# Changing an antibody Fv against a death-on-curing family toxin

The target was a death-on-curing family toxin from a type II toxin-antitoxin system of Gammaproteobacteria.

Target sequence: MDELSVYYFDVSHAISLHDWIIQETGGLPGIYPDGKGKLESMLEHIKNDVYYPTFEEKLVHLIYSINKLHIFLDGNKRSSLVLANYLLELNGYDYCIKSFLLKWKISLFGLPKVK

Starting Fv, numbered sequentially along each chain: VH: QVQLQQSGADLVRPGASVKLSCTASGFTYGPPIFHWVKQRPEQGLEWIGRIIPPNGRTKYAPKFQDKATLTADTSSNTAYLQLSSLTSEDTAVYYCGRDFWISSWGQGTTLTVSS VL: DIVMTQSQKLMSTSVGDRVSITCKASQIEDPDVAWYQQKPGQSPKPLIYLDSQRNTGVPDRFTGSGSGTDFTLTINNVQSDDLADYFCLQTYKTPWTFGAGTKLELK

Here is the predicted structure of the unmutated complex.
Amino acid sequence: MDELSVYYFDVSHAISLHDWIIQETGGLPGIYPDGKGKLESMLEHIKNDVYYPTFEEKLVHLIYSINKLHIFLDGNKRSSLVLANYLLELNGYDYCIKSFLLKWKISLFGLPKVK
Amino acid sequence: QVQLQQSGADLVRPGASVKLSCTASGFTYGPPIFHWVKQRPEQGLEWIGRIIPPNGRTKYAPKFQDKATLTADTSSNTAYLQLSSLTSEDTAVYYCGRDFWISSWGQGTTLTVSS
Amino acid sequence: DIVMTQSQKLMSTSVGDRVSITCKASQIEDPDVAWYQQKPGQSPKPLIYLDSQRNTGVPDRFTGSGSGTDFTLTINNVQSDDLADYFCLQTYKTPWTFGAGTKLELK
Repeated sequence: MDELSVYYFDVSHAISLHDWIIQETGGLPGIYPDGKGKLESMLEHIKNDVYYPTFEEKLVHLIYSINKLHIFLDGNKRSSLVLANYLLELNGYDYCIKSFLLKWKISLFGLPKVK
Repeated sequence: QVQLQQSGADLVRPGASVKLSCTASGFTYGPPIFHWVKQRPEQGLEWIGRIIPPNGRTKYAPKFQDKATLTADTSSNTAYLQLSSLTSEDTAVYYCGRDFWISSWGQGTTLTVSS
Repeated sequence: DIVMTQSQKLMSTSVGDRVSITCKASQIEDPDVAWYQQKPGQSPKPLIYLDSQRNTGVPDRFTGSGSGTDFTLTINNVQSDDLADYFCLQTYKTPWTFGAGTKLELK
């Protein structure tokens, strides 16, 4: 039962946003052969309110998983932040990803394979 | 790069309504967030609001909440700004912009409200 | 609403100089500042987002810096092509708000 009303983007939008930030900031576009399946599974997993009962927990897991699983060939850190900000915007939050990270004390330097 | 093409200059009478358009082309990826900005010579740049076409979510600056209506047509990748009950204070150049930080701007639409 | 104040409306400089354009936020620390360049008859051109990140194609002589309520766009080795109006924008809290602008001109 879906008690938390969250609008989610799909895997195709996630890949499109990765390609966009790479185009805007440089680096190698693309996703590993198994990356699409991993990303899709993760996006379905964060919908589970039992495991992620708050929007913030879903957002933190999104950022962490993209970096830990090395979904993209390049720019996993940038993509995780772009995707997190898009999820925030879709769900009506008033702040950008920088402010979210500061509010929740998430260290970008602790994420694996940062670009 | 996204290119944003805005509708042409318009001359309208006080009390009327007008609907300005902004069509994105040459780019199908990236955050589908359209912003609208008003510019007057003496008052500078004012953010009107933004729309996220995939779910239609909008935010407005309080100053424009009763003046402006943002809509979009996802099939044509076009955002619209409707201005109602026009007065001389609505005479301005109106820009659309796209993405999280407005990294793409349209060419602007000059609106003149005059008897 | 967060007020973004650019205290210098007009700044005079020479080609080759280093210029610093300031922007102060009224009530928020770290307002996620963007900077734009605008020339007469043109739409704004993005320079900087998130305080210090350069947009694609922006020369590295443009740098953004700042923290708390005080933010700066620095132009090193000013070129004649850099003569324009410069605006800051806070992108932290809606409504988003622009500074009034700083015009950069030759001495």

All structures and effects on binding described here are computed estimates, not measurements.

## 1. VH I33L + P53L and VL D32E

VH I33 touched target E89, VH P53 had no steady contact, and VL D32 lay against target C96 and formed a salt bridge with K98. The mutant ranked better and became the current lead. VH L53 gained a backbone hydrogen bond to target Y86, VH L33 kept the E89 contact, and VL E32 traded the salt bridge for a bond to the K98 backbone. These bonds may have seated both loops better.

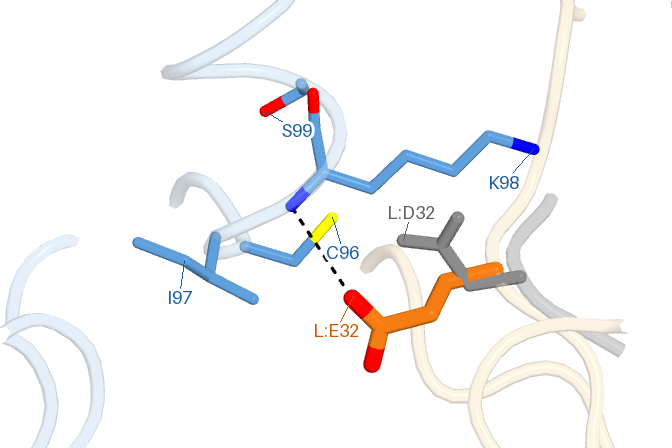
VL D32E, with the old side chain gray, the new one orange, and target C96, I97, K98 and S99 blue. These views use one predicted model apiece and draw its polar contacts as dashes; only those that persist from model to model count as bonds in the text.

## 2. VH F27V + I52V + D99T

VH F27 touched target Q23, VH I52 covered Y86, E89 and L90, and VH D99 rested on W20. The changes were predicted to be tolerated, without gain, and the lead stayed. VH V27 lost its contact and T99 only grazed target W20, but VH V52 covered the same patch, suggesting that valine was large enough there.

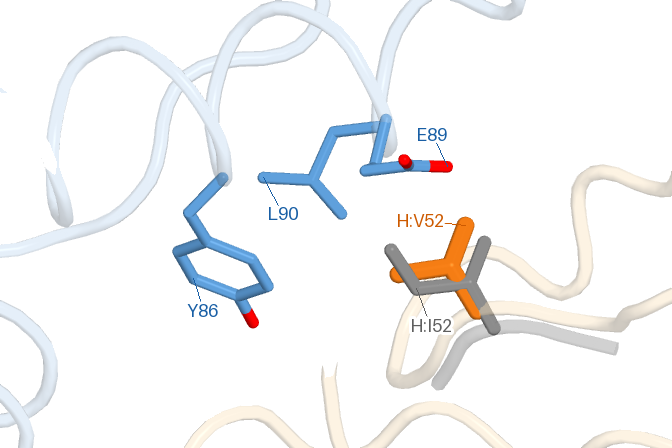
VH I52V beside target Y86, E89 and L90.

## 3. VH K59M and VL N55H + W96Y

VH K59 bonded to the target Y93 backbone and paired with D94. VL N55 grazed target E24, and VL W96 had no steady partner. Predicted affinity was higher, making this the current lead. VH M59 packed against target D94, VL Y96 brushed E89, and VL H55 made no steady contact. VH R50 took over the bond to target Y93, perhaps offsetting the lost lysine.

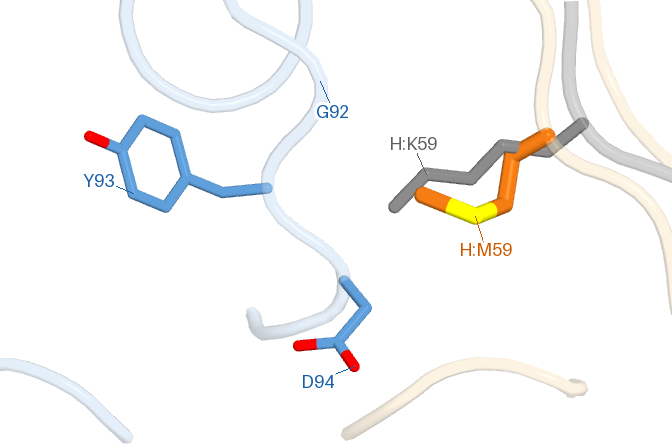
VH K59M beside target G92, Y93 and D94.

## 4. VH I52V + L53P and VL E32D

VH I52 covered target Y86, E89 and L90, VH L53 brushed Y86 and L90, and VL E32 touched C96. This mutant ranked far worse. VH V52 lost target Y86, VH P53 had no steady contact, and neighboring VH P54 left Y7, although VL D32 regained the K98 salt bridge. Proline, rigid and lacking a backbone NH, may have misplaced the VH loop.

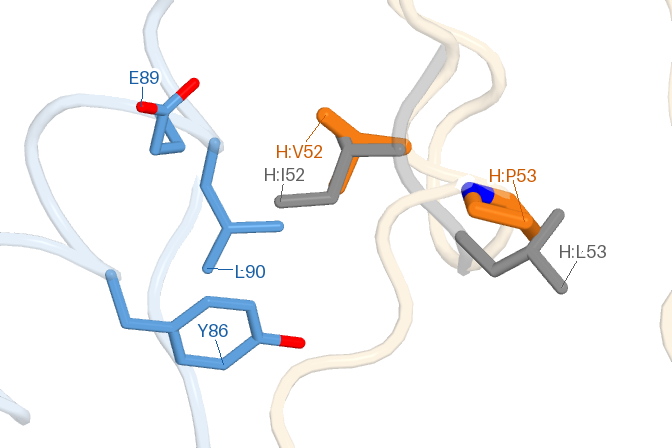
VH I52V + L53P beside target Y86, E89 and L90.

## 5. VH Y29I + I52V and VL E32D

VH Y29 grazed target S16 and W20, VH I52 covered Y86, E89 and L90, and VL E32 touched C96. Predicted affinity was lower. VH V52 kept its patch, but I29 made no steady contact, and VH P31 left target W20. VL D32 again paired with target K98, so that salt bridge apparently did not guarantee a gain.

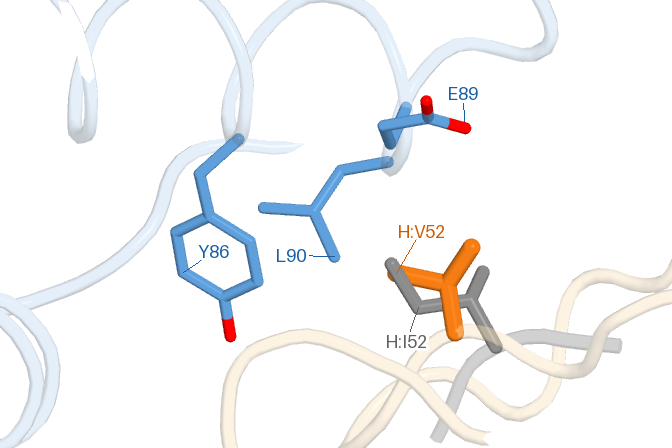
VH I52V with target Y86, E89 and L90.

## 6. VH Y29L + P32F + R57F

VH Y29 grazed target S16 and W20, and VH P32 rested on Y86. VH R57 touched target N91 and G92 and bonded to the L90 backbone. The set was predicted to be damaging. VH L29 brushed target S16 and VH F32 added S16 and L17, but VH F57 kept only G92. Phenylalanine cannot supply arginine's hydrogen bond, a plausible cost.

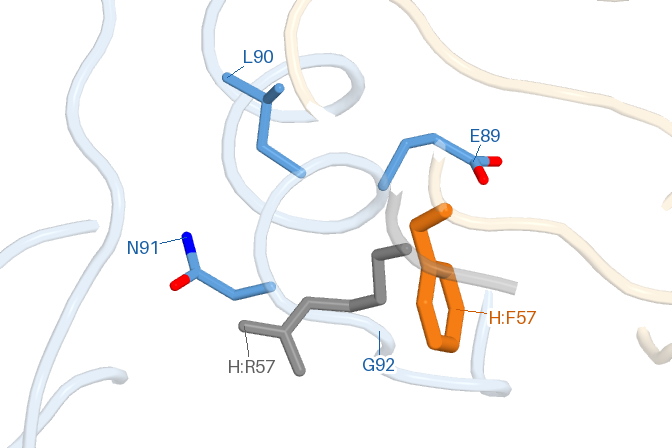
VH R57F beside target E89, L90, N91 and G92.

## 7. VH M59W + D99L + F100Y + W101V

VH M59 touched target D94, VH D99 and W101 met W20, and VH F100 sat against V82, N85, Y86 and E89. Predicted affinity was much lower, and the Fv shifted on the target. VH Y100 only grazed target N85, VH L99 lost contact, and VH W59 and V101 moved to G92 and V82, respectively. Rebuilding so much of CDR-H3 probably spoiled its fit against the helices.

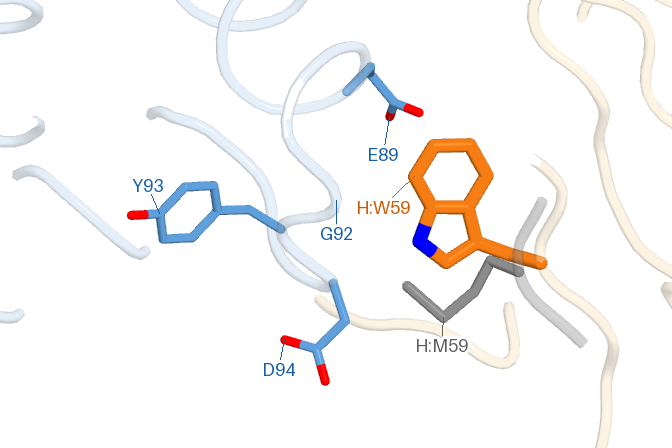
VH M59W beside target E89, G92, Y93 and D94.

## 8. VH I52V and VL D30E + P31V + K93F

VH I52 covered target Y86, E89 and L90, VL D30 and P31 made backbone hydrogen bonds to K98, and VL K93 touched D94. The combination was predicted to be advantageous and became the current lead. VL E30 formed a salt bridge with target K98 and reached L102, while VL F93 packed against Y95. VH V52 and VL V31 preserved the earlier contacts. The longer acid and the aromatic ring were plausible contributors, though neither was tested alone.

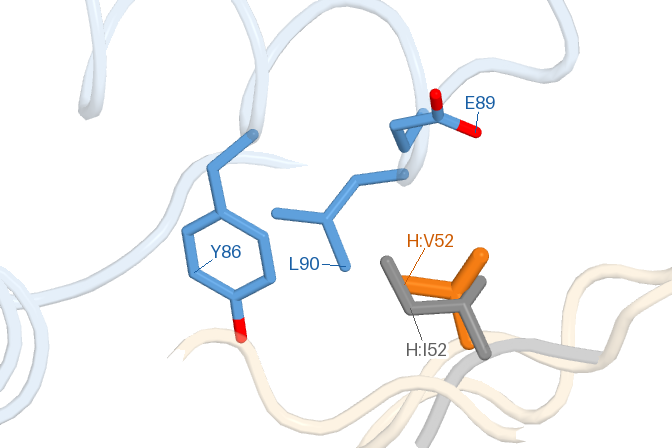
VH I52V against target Y86, E89 and L90.

## 9. VH Y29F + P31S + L53K

VH Y29 grazed target W20, VH P31 packed against L17 and W20, and VH L53 made a backbone bond to Y86. The mutant ranked worse. VH K53 kept that bond and F29 reached target H13 and S16, but VH S31 had no steady contact. Small, polar serine was probably a poor match for the hydrophobic patch that proline had covered.

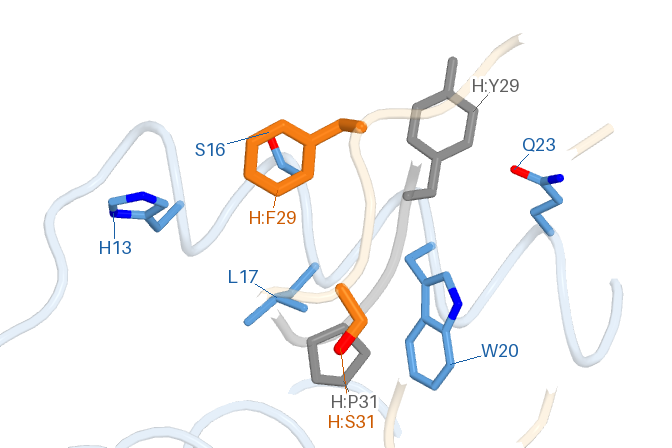
VH Y29F + P31S near target H13, S16, L17 and W20.

## 10. VH P31T + N55D and VL T56V

VH P31 lay on target L17 and W20, VH N55 touched Y7 and bonded to the L90 backbone, and VL T56 grazed E24. These changes were predicted to be very damaging. VL V56 engaged target E24 and T25, but VH T31 lost its packing and VH D55 its hydrogen bond. Aspartate lacks asparagine's amide donor, which may have compounded the loss of proline.

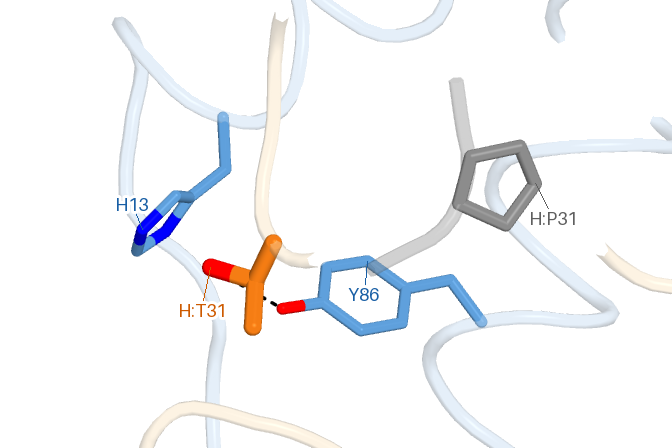
VH P31T near target H13 and Y86, with the old binder laid onto the new pose.

## 11. VH P32S and VL E30D + E32T + D51L

VH P32 rested on target Y86, while VL E30, E32 and D51 surrounded target K98, with E30 and D51 forming salt bridges. The mutant ranked far worse. It could not be placed reliably on the target, so its contacts were unknown. Removing negative charge around the lysine was one possible cause.

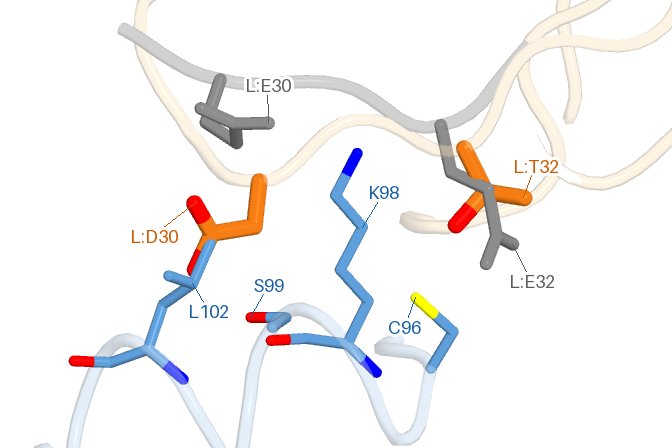
VL E30D + E32T near target C96, K98, S99 and L102, with the mutant laid onto the earlier design's pose.

## 12. VH V52I + F100W and VL E32D + F93K

VH V52 and F100 lay along the target helix from V82 to L90, VL E32 touched target K98, and VL F93 touched Y95. Predicted affinity was far lower. VH I52 held its patch, and W100 added target W20 and a hydrogen bond to E89. However, VL D32 and K93 made only glancing contacts, and VH R50 lost its bond to target Y93. Either the bulkier ring or the loosened VL contacts could have been responsible.

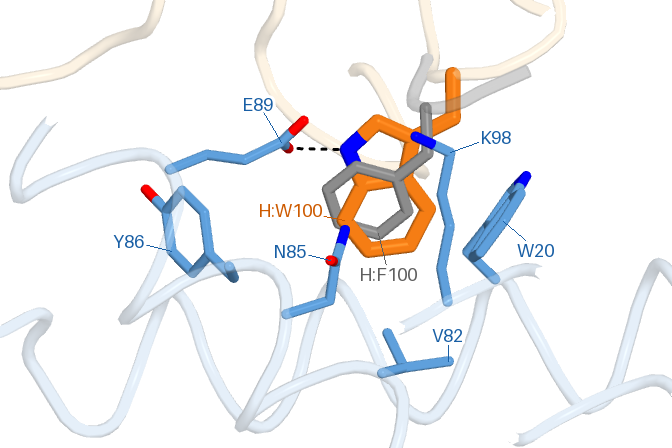
VH F100W among target W20, V82, N85, Y86 and E89.

## 13. VH P32Q + L53I + P54G and VL Y96S

VH P32 and L53 engaged target Y86, VH P54 touched Y7 and H13, and VL Y96 brushed E89. The set was predicted to be severely damaging. No trustworthy pose emerged, so contacts could not explain the result. Replacing the prolines may have left the VH loops too flexible.

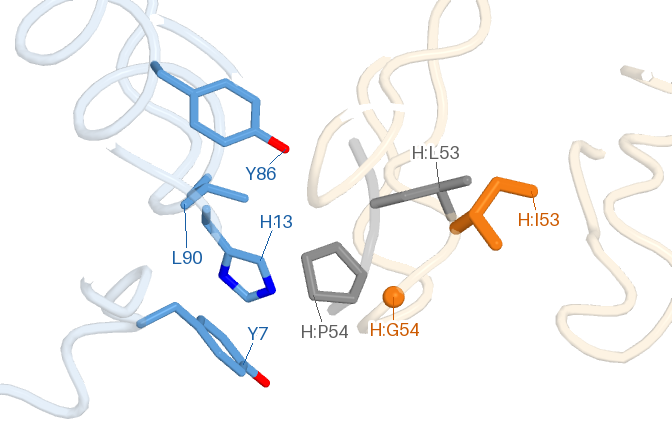
VH L53I + P54G near target Y7, H13, Y86 and L90.

## 14. VH P54H + F100M and VL V31W

VH P54 touched target Y7 and H13, VH F100 met V82, N85, Y86 and E89, and VL V31 made a backbone bond to K98. This mutant ranked much worse. VH H54 exchanged target H13 for L90, and VH M100 lost Y86 and E89. VL W31 kept its bond, but VL E30 lost its salt bridge. Flexible methionine may have been a poor substitute for a flat ring, though the other changes could also have mattered.

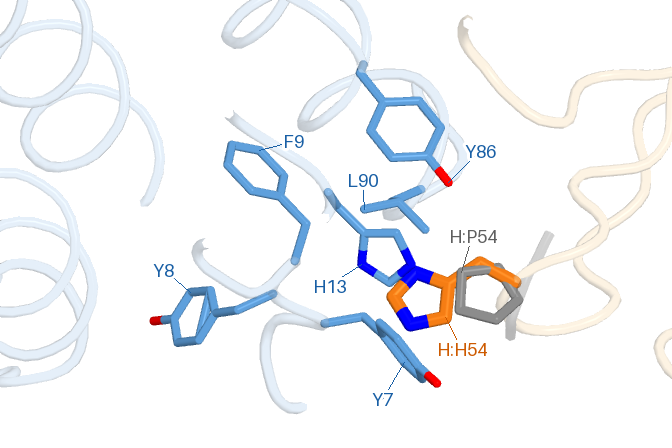
VH P54H near target Y7, H13, Y86 and L90.

## 15. VH V52I + F100W and VL T94S

VH V52 and F100 lay along the target helix from V82 to L90, and VL T94 packed against target D94, sharing a backbone hydrogen bond with it. Predicted affinity was much lower. VH I52 held its patch, W100 gained target W20 but lost E89, and VL S94 only grazed D94. VH R50 and L53 also lost hydrogen bonds. Since earlier leads had carried VH I52, the larger tryptophan or the smaller serine was the likelier cause.

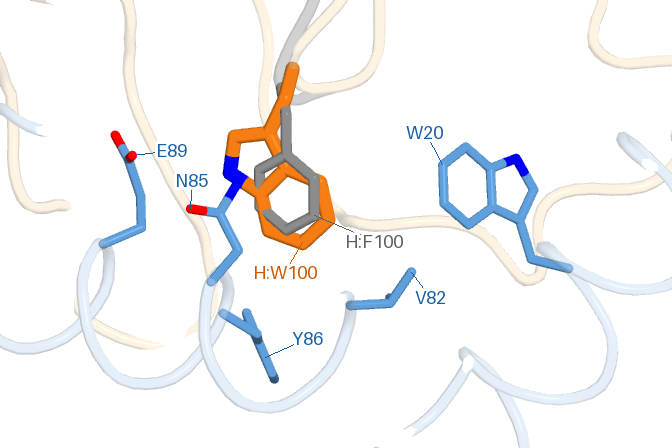
VH F100W beside target W20, V82, N85, Y86 and E89.

## The best design and what the target favored

Mutant 8 was the best overall and ranked far better than the start. It carried VH I33L + I52V + P53L + K59M and VL D30E + P31V + D32E + N55H + K93F + W96Y.

Final sequence: VH: QVQLQQSGADLVRPGASVKLSCTASGFTYGPPLFHWVKQRPEQGLEWIGRIVLPNGRTMYAPKFQDKATLTADTSSNTAYLQLSSLTSEDTAVYYCGRDFWISSWGQGTTLTVSS VL: DIVMTQSQKLMSTSVGDRVSITCKASQIEEVEVAWYQQKPGQSPKPLIYLDSQRHTGVPDRFTGSGSGTDFTLTINNVQSDDLADYFCLQTYFTPYTFGAGTKLELK

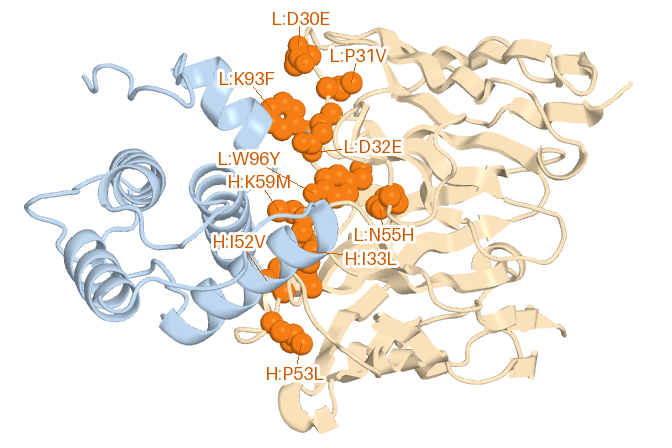
The final complex, with the target pale blue, the binder pale orange, and side chains that differ from the start as orange spheres.

Because changes always came in groups, preferences at single positions remained inferences. On the target's helices, the predictions favored close hydrophobic packing: VH F100 against V82, N85, Y86 and E89, valine or isoleucine at VH 52, and VH W101 against W20. They also favored prolines at VH 31, 32 and 54, but leucine at VH 53.

Along target E89 to C96, the predictions favored hydrogen bond donors at VH R50, N55 and R57, with packing from VH M59 and VL Y92, F93 and T94. Around target K98 they favored acids, namely glutamates at VL 30 and 32 and aspartate at VL 51.

The predictions disfavored combinations that replaced VH F100, even with another aromatic residue, or put a small polar residue at VH 31. The same held for those that removed the donors facing the target L90 backbone, shortened VL E32, or stripped the charge facing target K98.